Side-chain choices for a minibinder against RimM

A binder for this site on the ribosome maturation factor RimM, from Eubacteriales, faced a mixed surface of strands, loops and short helical stretches, with aromatic and aliphatic side chains scattered among charged ones. The chemical problem was to cover the nonpolar groups without leaving the polar ones stripped of water and short of partners. All structures and outcomes here were computed, and none was measured.

Target sequence: MEKKILIGRVTKPFGITGEIKIESYSGFYDRFEKLETIYLDNELFTIKNVKHKERMTMLKLKECDSRNDAEALVGKKIYMTEKDLLELSEDEFYVRDLIGMEVEDGGEIIGKVKDVLTDRPQDLYVVELSDDRNIMIPAVKEFIKEIDTENKKIRVELIEGMR

Starting 70-residue binder: QRRVRLGSRLYSRMLARLVQFAIENGISPDVLMIFIDRLGEEFEEFGLEDNEDEAEELLTALLEEMDLYR

Predicted complex (target, then binder):
């Protein structure tokens, strides 16, 4: 079993169709919207819907169809897996952490990240090449294959002619 | 505190095809950037990530329009 991370607790039923109110321990308002499944104690459940009212979060679980079902879940602790946490954070980076990273294409270091343009519908990496030209690489998984903030390297796979 | 998020799989494949077309047909970077932004806006606005047929129609229309700028 993969390590689990405590993110909340079931507090009470909501309505008659099996919705539950929860207390979230996560610092991210949209944590539950980004999860497909959660553990209640040691049992896996599938999230169908998430609602927010004021500071309360309500979940509709696929496996929970009545108020009686919901009452049986009261008091259970809510966990996500470490794998889910890593996957959710894998695709989000602060611009300031990306500036200066080395960019590698086809095993060759081609330049460094000079800037990241985020004031547009599609974020673009600005890479200053070794010959002082700048190129722009869209921030999408087709081009950006690995971002290693620890070693300050980005591995890309560019189309011929992009550089 | 600006953040960057990497795009989804269908969207990123469509974007790569747009870029490939521009390179192959001599479309200027300035024009390409306009069409990159349009692809992104429409993907988000219409929720196309789970609708490959509609995404393909959009891409086809964008490629035809961009071709006018070669």
């Amino acid at each position: 079993m993969e390590k689990k991370i405590l993110i909340g607790r079931v507090t009470k039923p909501f309505g008659i169709t099996g919705e539950i109110k929860i207390e979230s321990y996560s610092g991210f308002y949209d944590r539950f919207e980004k999860l497909e499944t959660i553990y209640l104690d040691n049992e896996l459940f599938t999230i169908k819907n998430v609602k927010h009212k004021e500071r309360m979060t309500m979940l509709k679980l696929k496996e929970c169809d009545s108020r009686n079902d919901a009452e049986a879940l009261v008091g259970k602790k809510i966990y996500m897996t470490e794998k889910d946490l890593l996957e959710l954070s894998e695709d989000e980076f602060y611009v300031r952490d990306l500036i200066g990273m080395e960019v590698e294409d086809g095993g060759e270091i081609i330049g460094k990240v000079k800037d990241v343009l985020t004031d547009r519908p599609q974020d673009l990496y600005v890479v200053e090449l070794s010959d002082d030209r700048n190129i722009m690489i869209p921030a999408v998984k087709e081009f950006i294959k690995e971002i290693d903030t620890e070693n300050k390297k980005i591995r890309v796979e560019l189309i011929e002619g992009m550089r | 505190q600006r953040r960057v998020r990497l795009g989804s799989r269908l969207y990123s494949r469509m974007l790569a095809r747009l870029v490939q077309f521009a390179i192959e047909n001599g479309i200027s970077p300035d024009v390409l950037m306009i069409f990159i932004d349009r692809l992104g806006e429409e993907f988000e606005e219409f929720g196309l990530e789970d609708n490959e047929d509609e995404a393909e129609e959009l891409l086809t229309a964008l490629l035809e329009e961009m071709d006018l700028y070669r």

The starting binder had no reliably predicted binding mode. Each design was made from, and compared with, the best one so far, called the parent sequence. Substitutions always refer to the binder.

Arg5Pro/Val19Ser ranked worse than the starting sequence. Neither version could be placed on the target with confidence, so contacts offered no explanation. In general, proline removes a backbone hydrogen-bond donor from a strand, and serine gives a helix less nonpolar surface than valine.

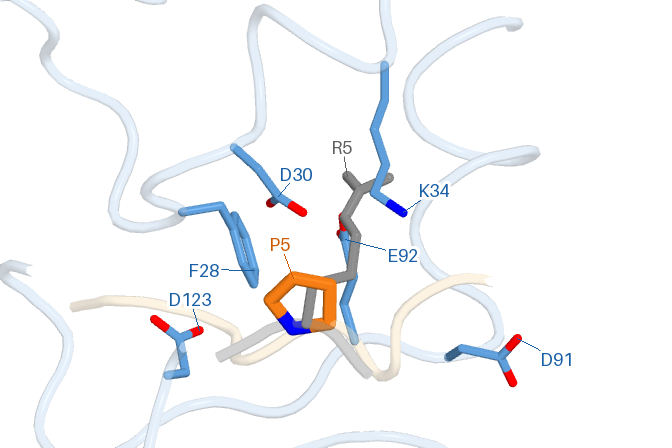
Arg5Pro near target Phe28, Asp91 and Glu92, with the old side chain in gray, the new one in orange and target residues in blue. Throughout, dashed lines are the polar contacts of just the one model drawn; the text goes by what most predictions agree on, which may be fewer bonds.

Arg2Pro/Arg3Tyr, in the binder's opening loop and strand, was predicted to be neutral. The binding mode remained unresolved, so this said little about either position, and the starting sequence stayed as parent.

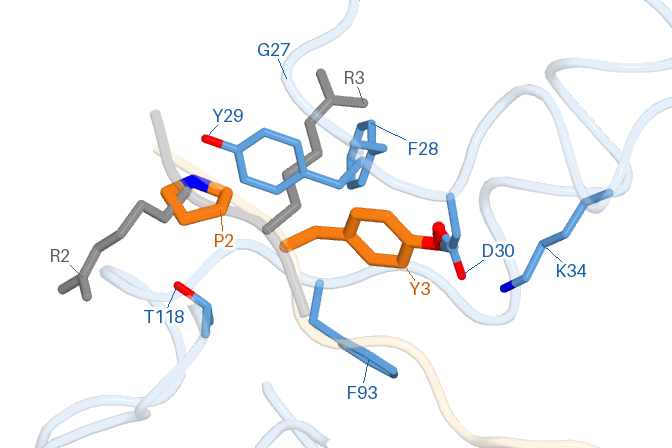
Arg2Pro and Arg3Tyr with target Phe28, Tyr29, Lys34 and Phe93.

Val4Thr was expected to enhance affinity, and it became the parent sequence. A defined complex now emerged, in which the binder's strand made a backbone hydrogen bond from Thr4 to target Phe93. Thr4 also lay against target Val95 and Val116 and hydrogen-bonded to Asp123. Threonine keeps valine's branched, strand-friendly shape but trades a methyl for a hydroxyl, which probably suited a nonpolar spot with a carboxylate at its edge.

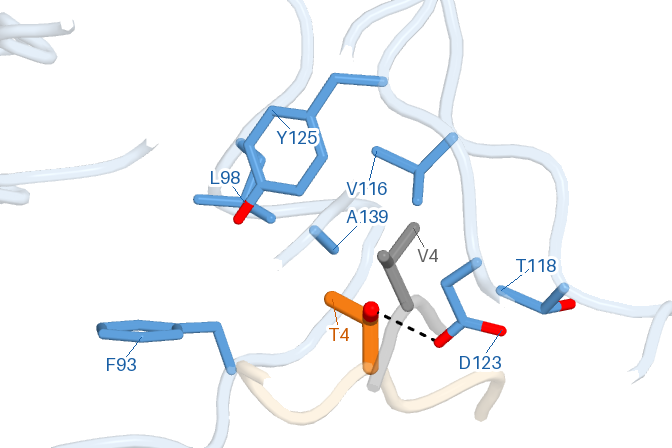
Val4Thr among target Phe93, Val116 and Asp123.

Arg2Lys/Leu6Met ranked lower. Lys2 kept the contacts with target Val95 but lost arginine's salt bridge to Asp115 and its hydrogen bond to the Val116 backbone. Met6 touched target Val140 instead of Phe93, and neighboring Gly7 lost its backbone bond to Ala139. A new salt bridge from binder Arg5 to target Asp30 apparently did not compensate. Either substitution could have been responsible.

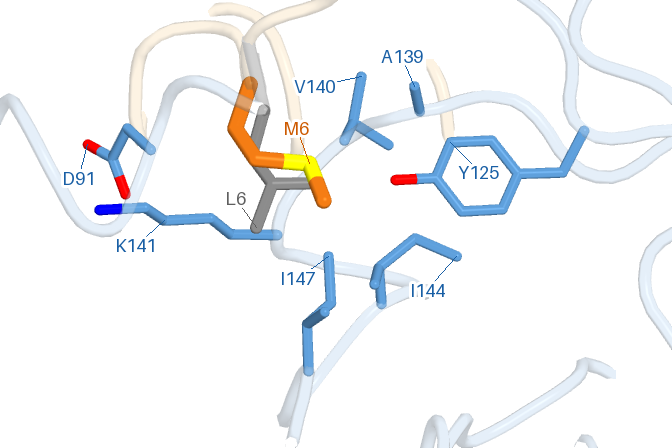
Leu6Met beside target Asp91, Ala139, Lys141 and Ile144.

Glu41Asp, in the binder's second helix, left the ranking essentially unchanged and was not kept. Both acids rested against target Pro121, suggesting that the shorter one was enough for this contact. The salt bridge between binder Arg5 and target Asp30 appeared here too.

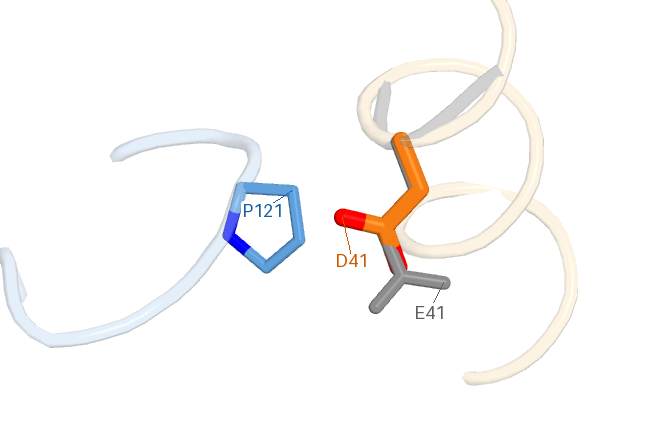
Glu41Asp next to target Pro121.

Leu15Asp/Ala16His was a large predicted loss. In the parent's first helix, Leu15 had nestled against target Gln122, Pro138 and Val140, and Ala16 against Glu142 and Phe143. The variant no longer had a dependable binding mode. Burying a carboxylate on that largely nonpolar patch would be costly, and histidine may have crowded the space that alanine occupied.

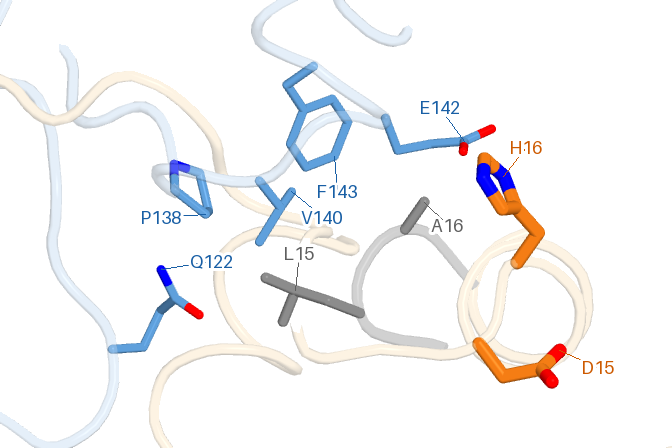
Leu15Asp and Ala16His with target Gln122, Pro138, Val140, Glu142 and Phe143.

Met33Gln/Glu41Asp ranked level with the parent, which was retained. Binder position 33, in the second helix, exchanged a contact with target Leu124 for one with Arg120, while Asp41 still reached Pro121. The methionine's nonpolar contact therefore seemed replaceable.

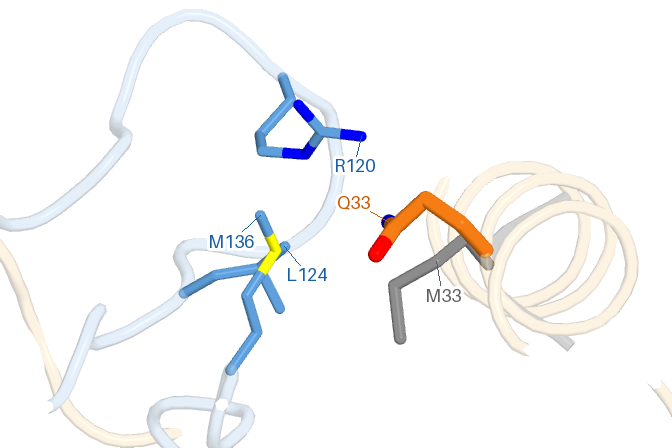
Met33Gln near target Arg120, Leu124 and Met136.

Ser12Phe/Leu15Ile was expected to reduce affinity sharply. Binder Ser12 had touched target Val140 and hydrogen-bonded to the backbone of Lys141 and Glu142, and after the change the complex could not be modelled with confidence. Phenylalanine is much bulkier and has no hydroxyl, while isoleucine branches closer to the helix backbone than leucine and may have fitted poorly against target Pro138 and Val140. The two effects could not be separated.

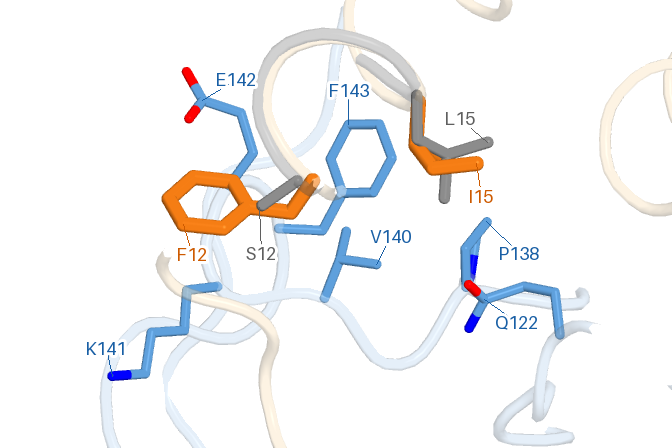
Ser12Phe and Leu15Ile with target Pro138, Val140, Lys141 and Glu142.

Arg3Pro/Arg5Asn was predicted to be deleterious. Both strand arginines had formed salt bridges with target Glu92. Pro3 retained only a contact with target Tyr94, and Asn5 hydrogen-bonded to Lys34 instead of lying along Asp91 and Glu92. Binder Arg2 also lost its links to target Val95 and Asp115, so the proline may have distorted the strand, on top of the loss of positive charge.

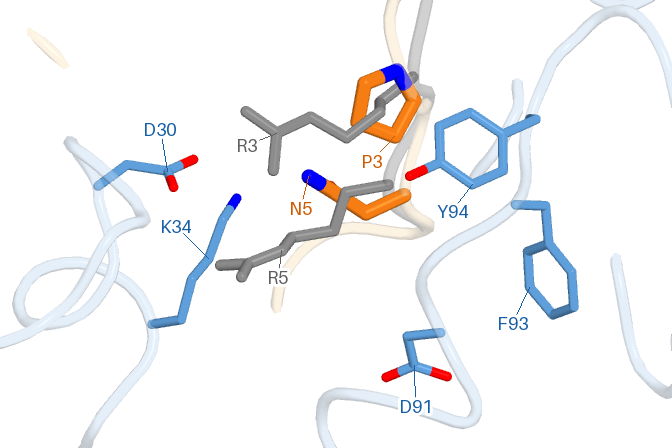
Arg3Pro and Arg5Asn near target Lys34, Asp91 and Tyr94.

Gln20Arg/Glu45Arg ranked far higher and became the new parent. Arg20, in the first helix, lay against target Ile159 as glutamine had, and position 45, in the second helix, made no lasting target contact before or after. Elsewhere, binder Arg2 gained a hydrogen bond to target Thr118, Gly7 gained a backbone bond to Lys141 and Ser8 came against that lysine, while Ser12 left Val140. Contacts at the substituted positions did not explain the result. The added positive charge may have suited this rather acidic target, or helped the binder's own fold.

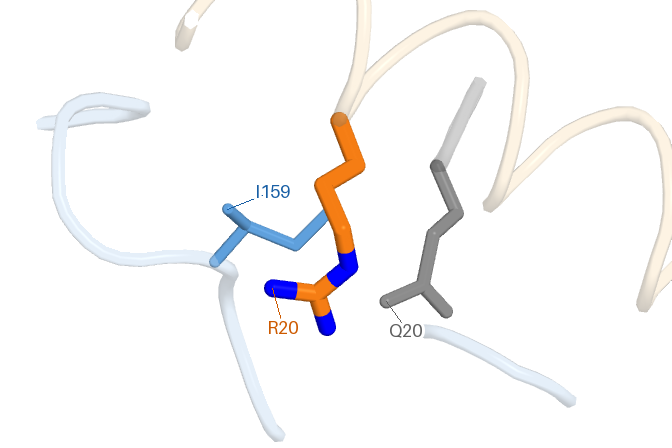
Gln20Arg beside target Ile159.

Leu6Ala ranked far worse. Leucine, in the loop after the binder's strand, had reached target Phe93, Ala139, Lys141 and Ile144 while its backbone bonded to Asp91. Alanine merely touched Asp91 and Lys141, without the backbone bond. Binder Arg2 also lost its bonds to target Asp115 and Val116, and Thr4 its side-on contact with Phe93. This single substitution suggested that Leu6 filled a nonpolar pocket and steadied the whole adjoining strand.

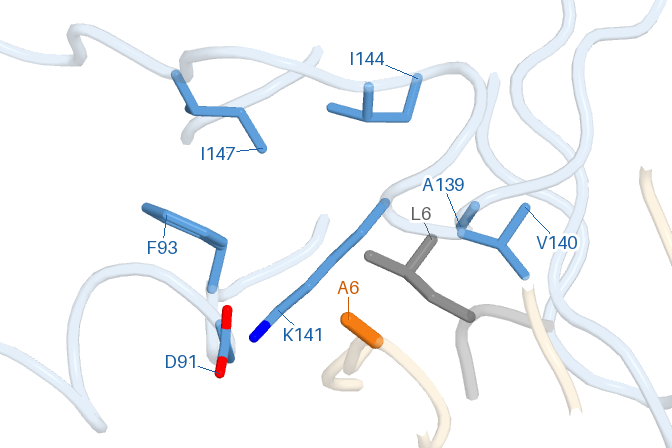
Leu6Ala among target Asp91, Phe93, Ala139, Lys141 and Ile144.

Ile23Met was a predicted loss. Both side chains, in the first helix, met target Ile159, Gly161 and Met162, so the local partners did not account for it. Farther away, binder Ser8 lost target Lys141 while Ser12 gained Val140 and Glu142. A flexible, unbranched methionine may have seated the helix less well than a branched residue.

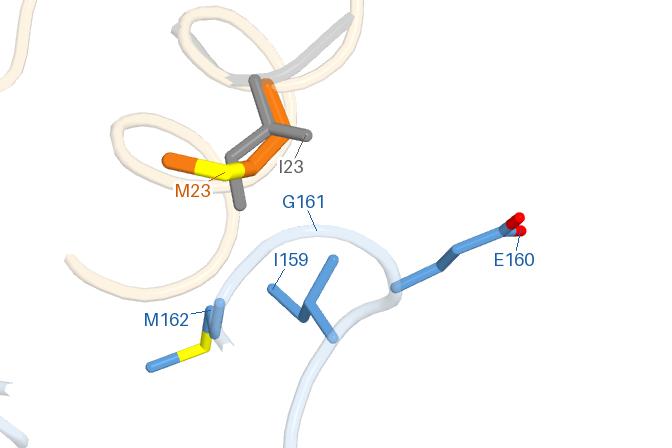
Ile23Met with target Ile159, Gly161 and Met162.

Asp37Val/Glu41Asp was predicted to be strongly deleterious. Val37 still touched target Pro121 but could not form aspartate's salt bridge with Arg120, and Asp41 only grazed Pro121. Across the interface, binder Arg2, Leu6 and Gly7 lost their links to target Thr118, Phe93 and Lys141, respectively. Since Glu41Asp had been neutral in an earlier parent, the missing salt bridge was the likelier cause, although Asp37Val was not tried alone.

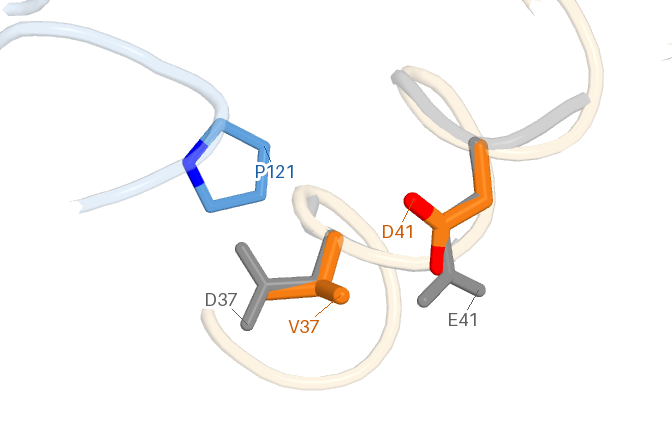
Asp37Val and Glu41Asp around target Pro121.

With Arg5Ala/Ser12Asp, the ranking fell far below the parent's. Ala5 still touched target Glu92 but gave up the salt bridge and the contact with Asp91. Asp12 kept a hydrogen bond to the target Lys141 backbone and picked up Val140, but lost the bond to Glu142, from which binder Arg13 also withdrew. Both substitutions made the binder more negative close to target acids, a plausible shared penalty.

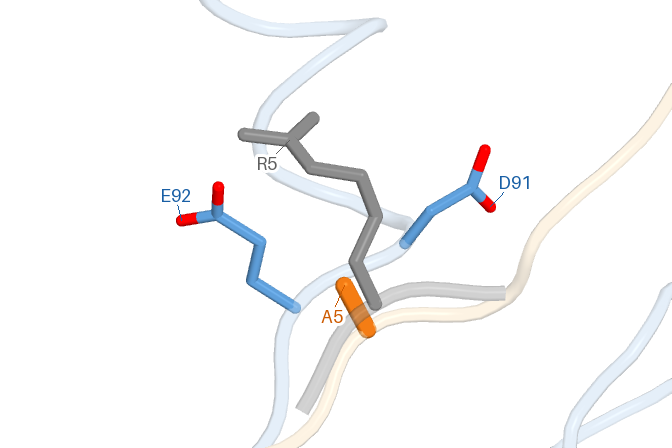
Arg5Ala beside target Asp91 and Glu92.

Arg2Pro/Gly7Pro also ranked much lower. Pro2 stayed with target Val95 but lost arginine's bonds to Asp115, Val116 and Thr118. Pro7 touched target Val140 in place of glycine's backbone hydrogen bonds to Ala139 and Lys141, and binder Leu6 slipped off Phe93. Proline has no amide hydrogen and little conformational freedom, so it probably could not follow the target loop as glycine had.

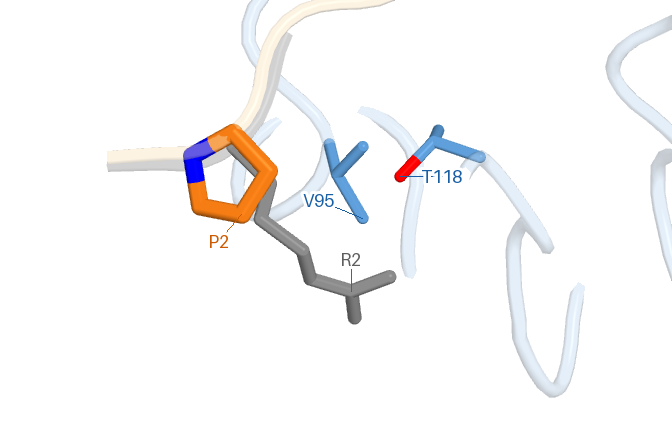
Arg2Pro near target Val95 and Thr118.

Arg2Leu/Ala16Glu was expected to reduce affinity greatly. Leu2 preserved the contacts with target Val95 but, like lysine and proline, none of arginine's side-chain bonds. Glu16 retained target Glu142 and Phe143 and reached Ile159, yet it put a carboxylate beside another acid and against nonpolar groups. Either change could have outweighed the extra contact.

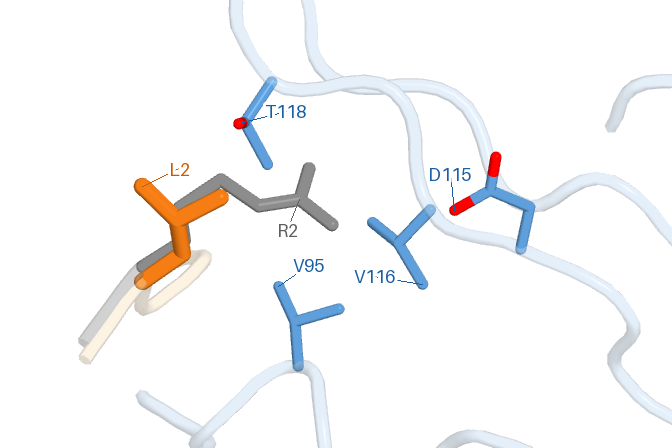
Arg2Leu with target Val95, Asp115, Val116 and Thr118.

Ser8Asn gave a large predicted loss despite the modest chemical change. Serine, in the loop leading into the first helix, had sat against target Lys141, whereas asparagine found no consistent partner. Binder Arg2 lost target Thr118 and Arg13 lost Glu142, although Ser12 gained Val140 and Glu142. The larger amide may have shifted the loop, but these contacts only partly explained the size of the drop.

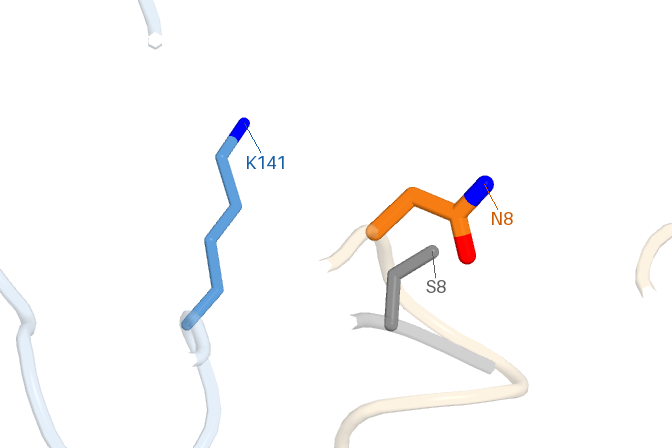
Ser8Asn next to target Lys141.

Ile23Leu/Gly40Ala was predicted to be beneficial and was kept. Leu23 met the same target residues as isoleucine, namely Ile159, Gly161 and Met162. In the second helix, Gly40 had hardly reached target Pro121, whereas the methyl of Ala40 rested against both Pro121 and Gln122. Filling that gap was a plausible source of the gain, but both new residues also favor helices more than the old ones, and neither was tested alone.

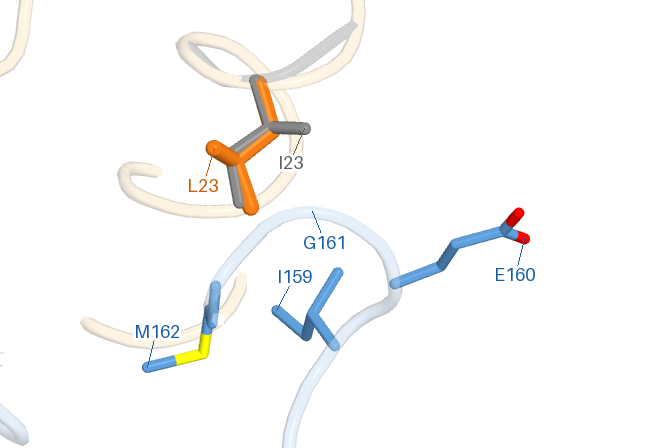
Ile23Leu with target Ile159, Gly161 and Met162.

That design was the best overall. It carried Val4Thr/Gln20Arg/Ile23Leu/Gly40Ala/Glu45Arg, ranked far above the start and had a confidently predicted interface.

Final sequence: QRRTRLGSRLYSRMLARLVRFALENGISPDVLMIFIDRLAEEFERFGLEDNEDEAEELLTALLEEMDLYR

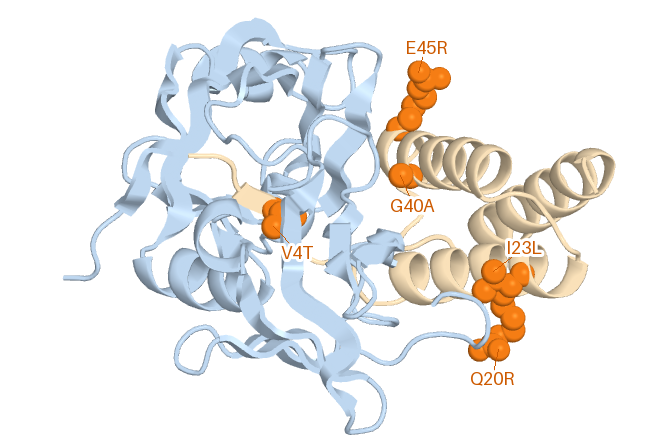
The whole final complex, with the target in pale blue, the binder in pale orange and side chains that differ from the start as orange spheres.

For this target, the predictions favored a binder strand and its flanking loops pairing through the backbone with target Asp91, Phe93 and Val95. The clearest side-chain preferences, from single substitutions, were threonine at binder position 4 beside target Asp123, leucine at 6 against Phe93 and Ile144, and a small serine at 8 by Lys141. Paired substitutions also pointed to arginine at 2 for target Asp115, arginines at 3 and 5 along the acidic strand (though their salt bridges were absent from the final model), and glycine at 7 for backbone bonding.

In the helices, the models favored small residues at binder positions 12 and 16, with a hydroxyl at 12 for the target backbone, leucine at 15 against Pro138 and Val140, and a branched aliphatic residue at 23 near Ile159 and Met162. They also favored aspartate at 37 for target Arg120, the alanine at 40 that came with Leu23, and arginines at 20 and 45 as a pair. Positions 33 and 41 appeared to tolerate the changes tried. The predictions argued against prolines in the strand or at position 7, shrinking Leu6, enlarging Ser8 or Ser12, and placing acids at 12, 15 or 16.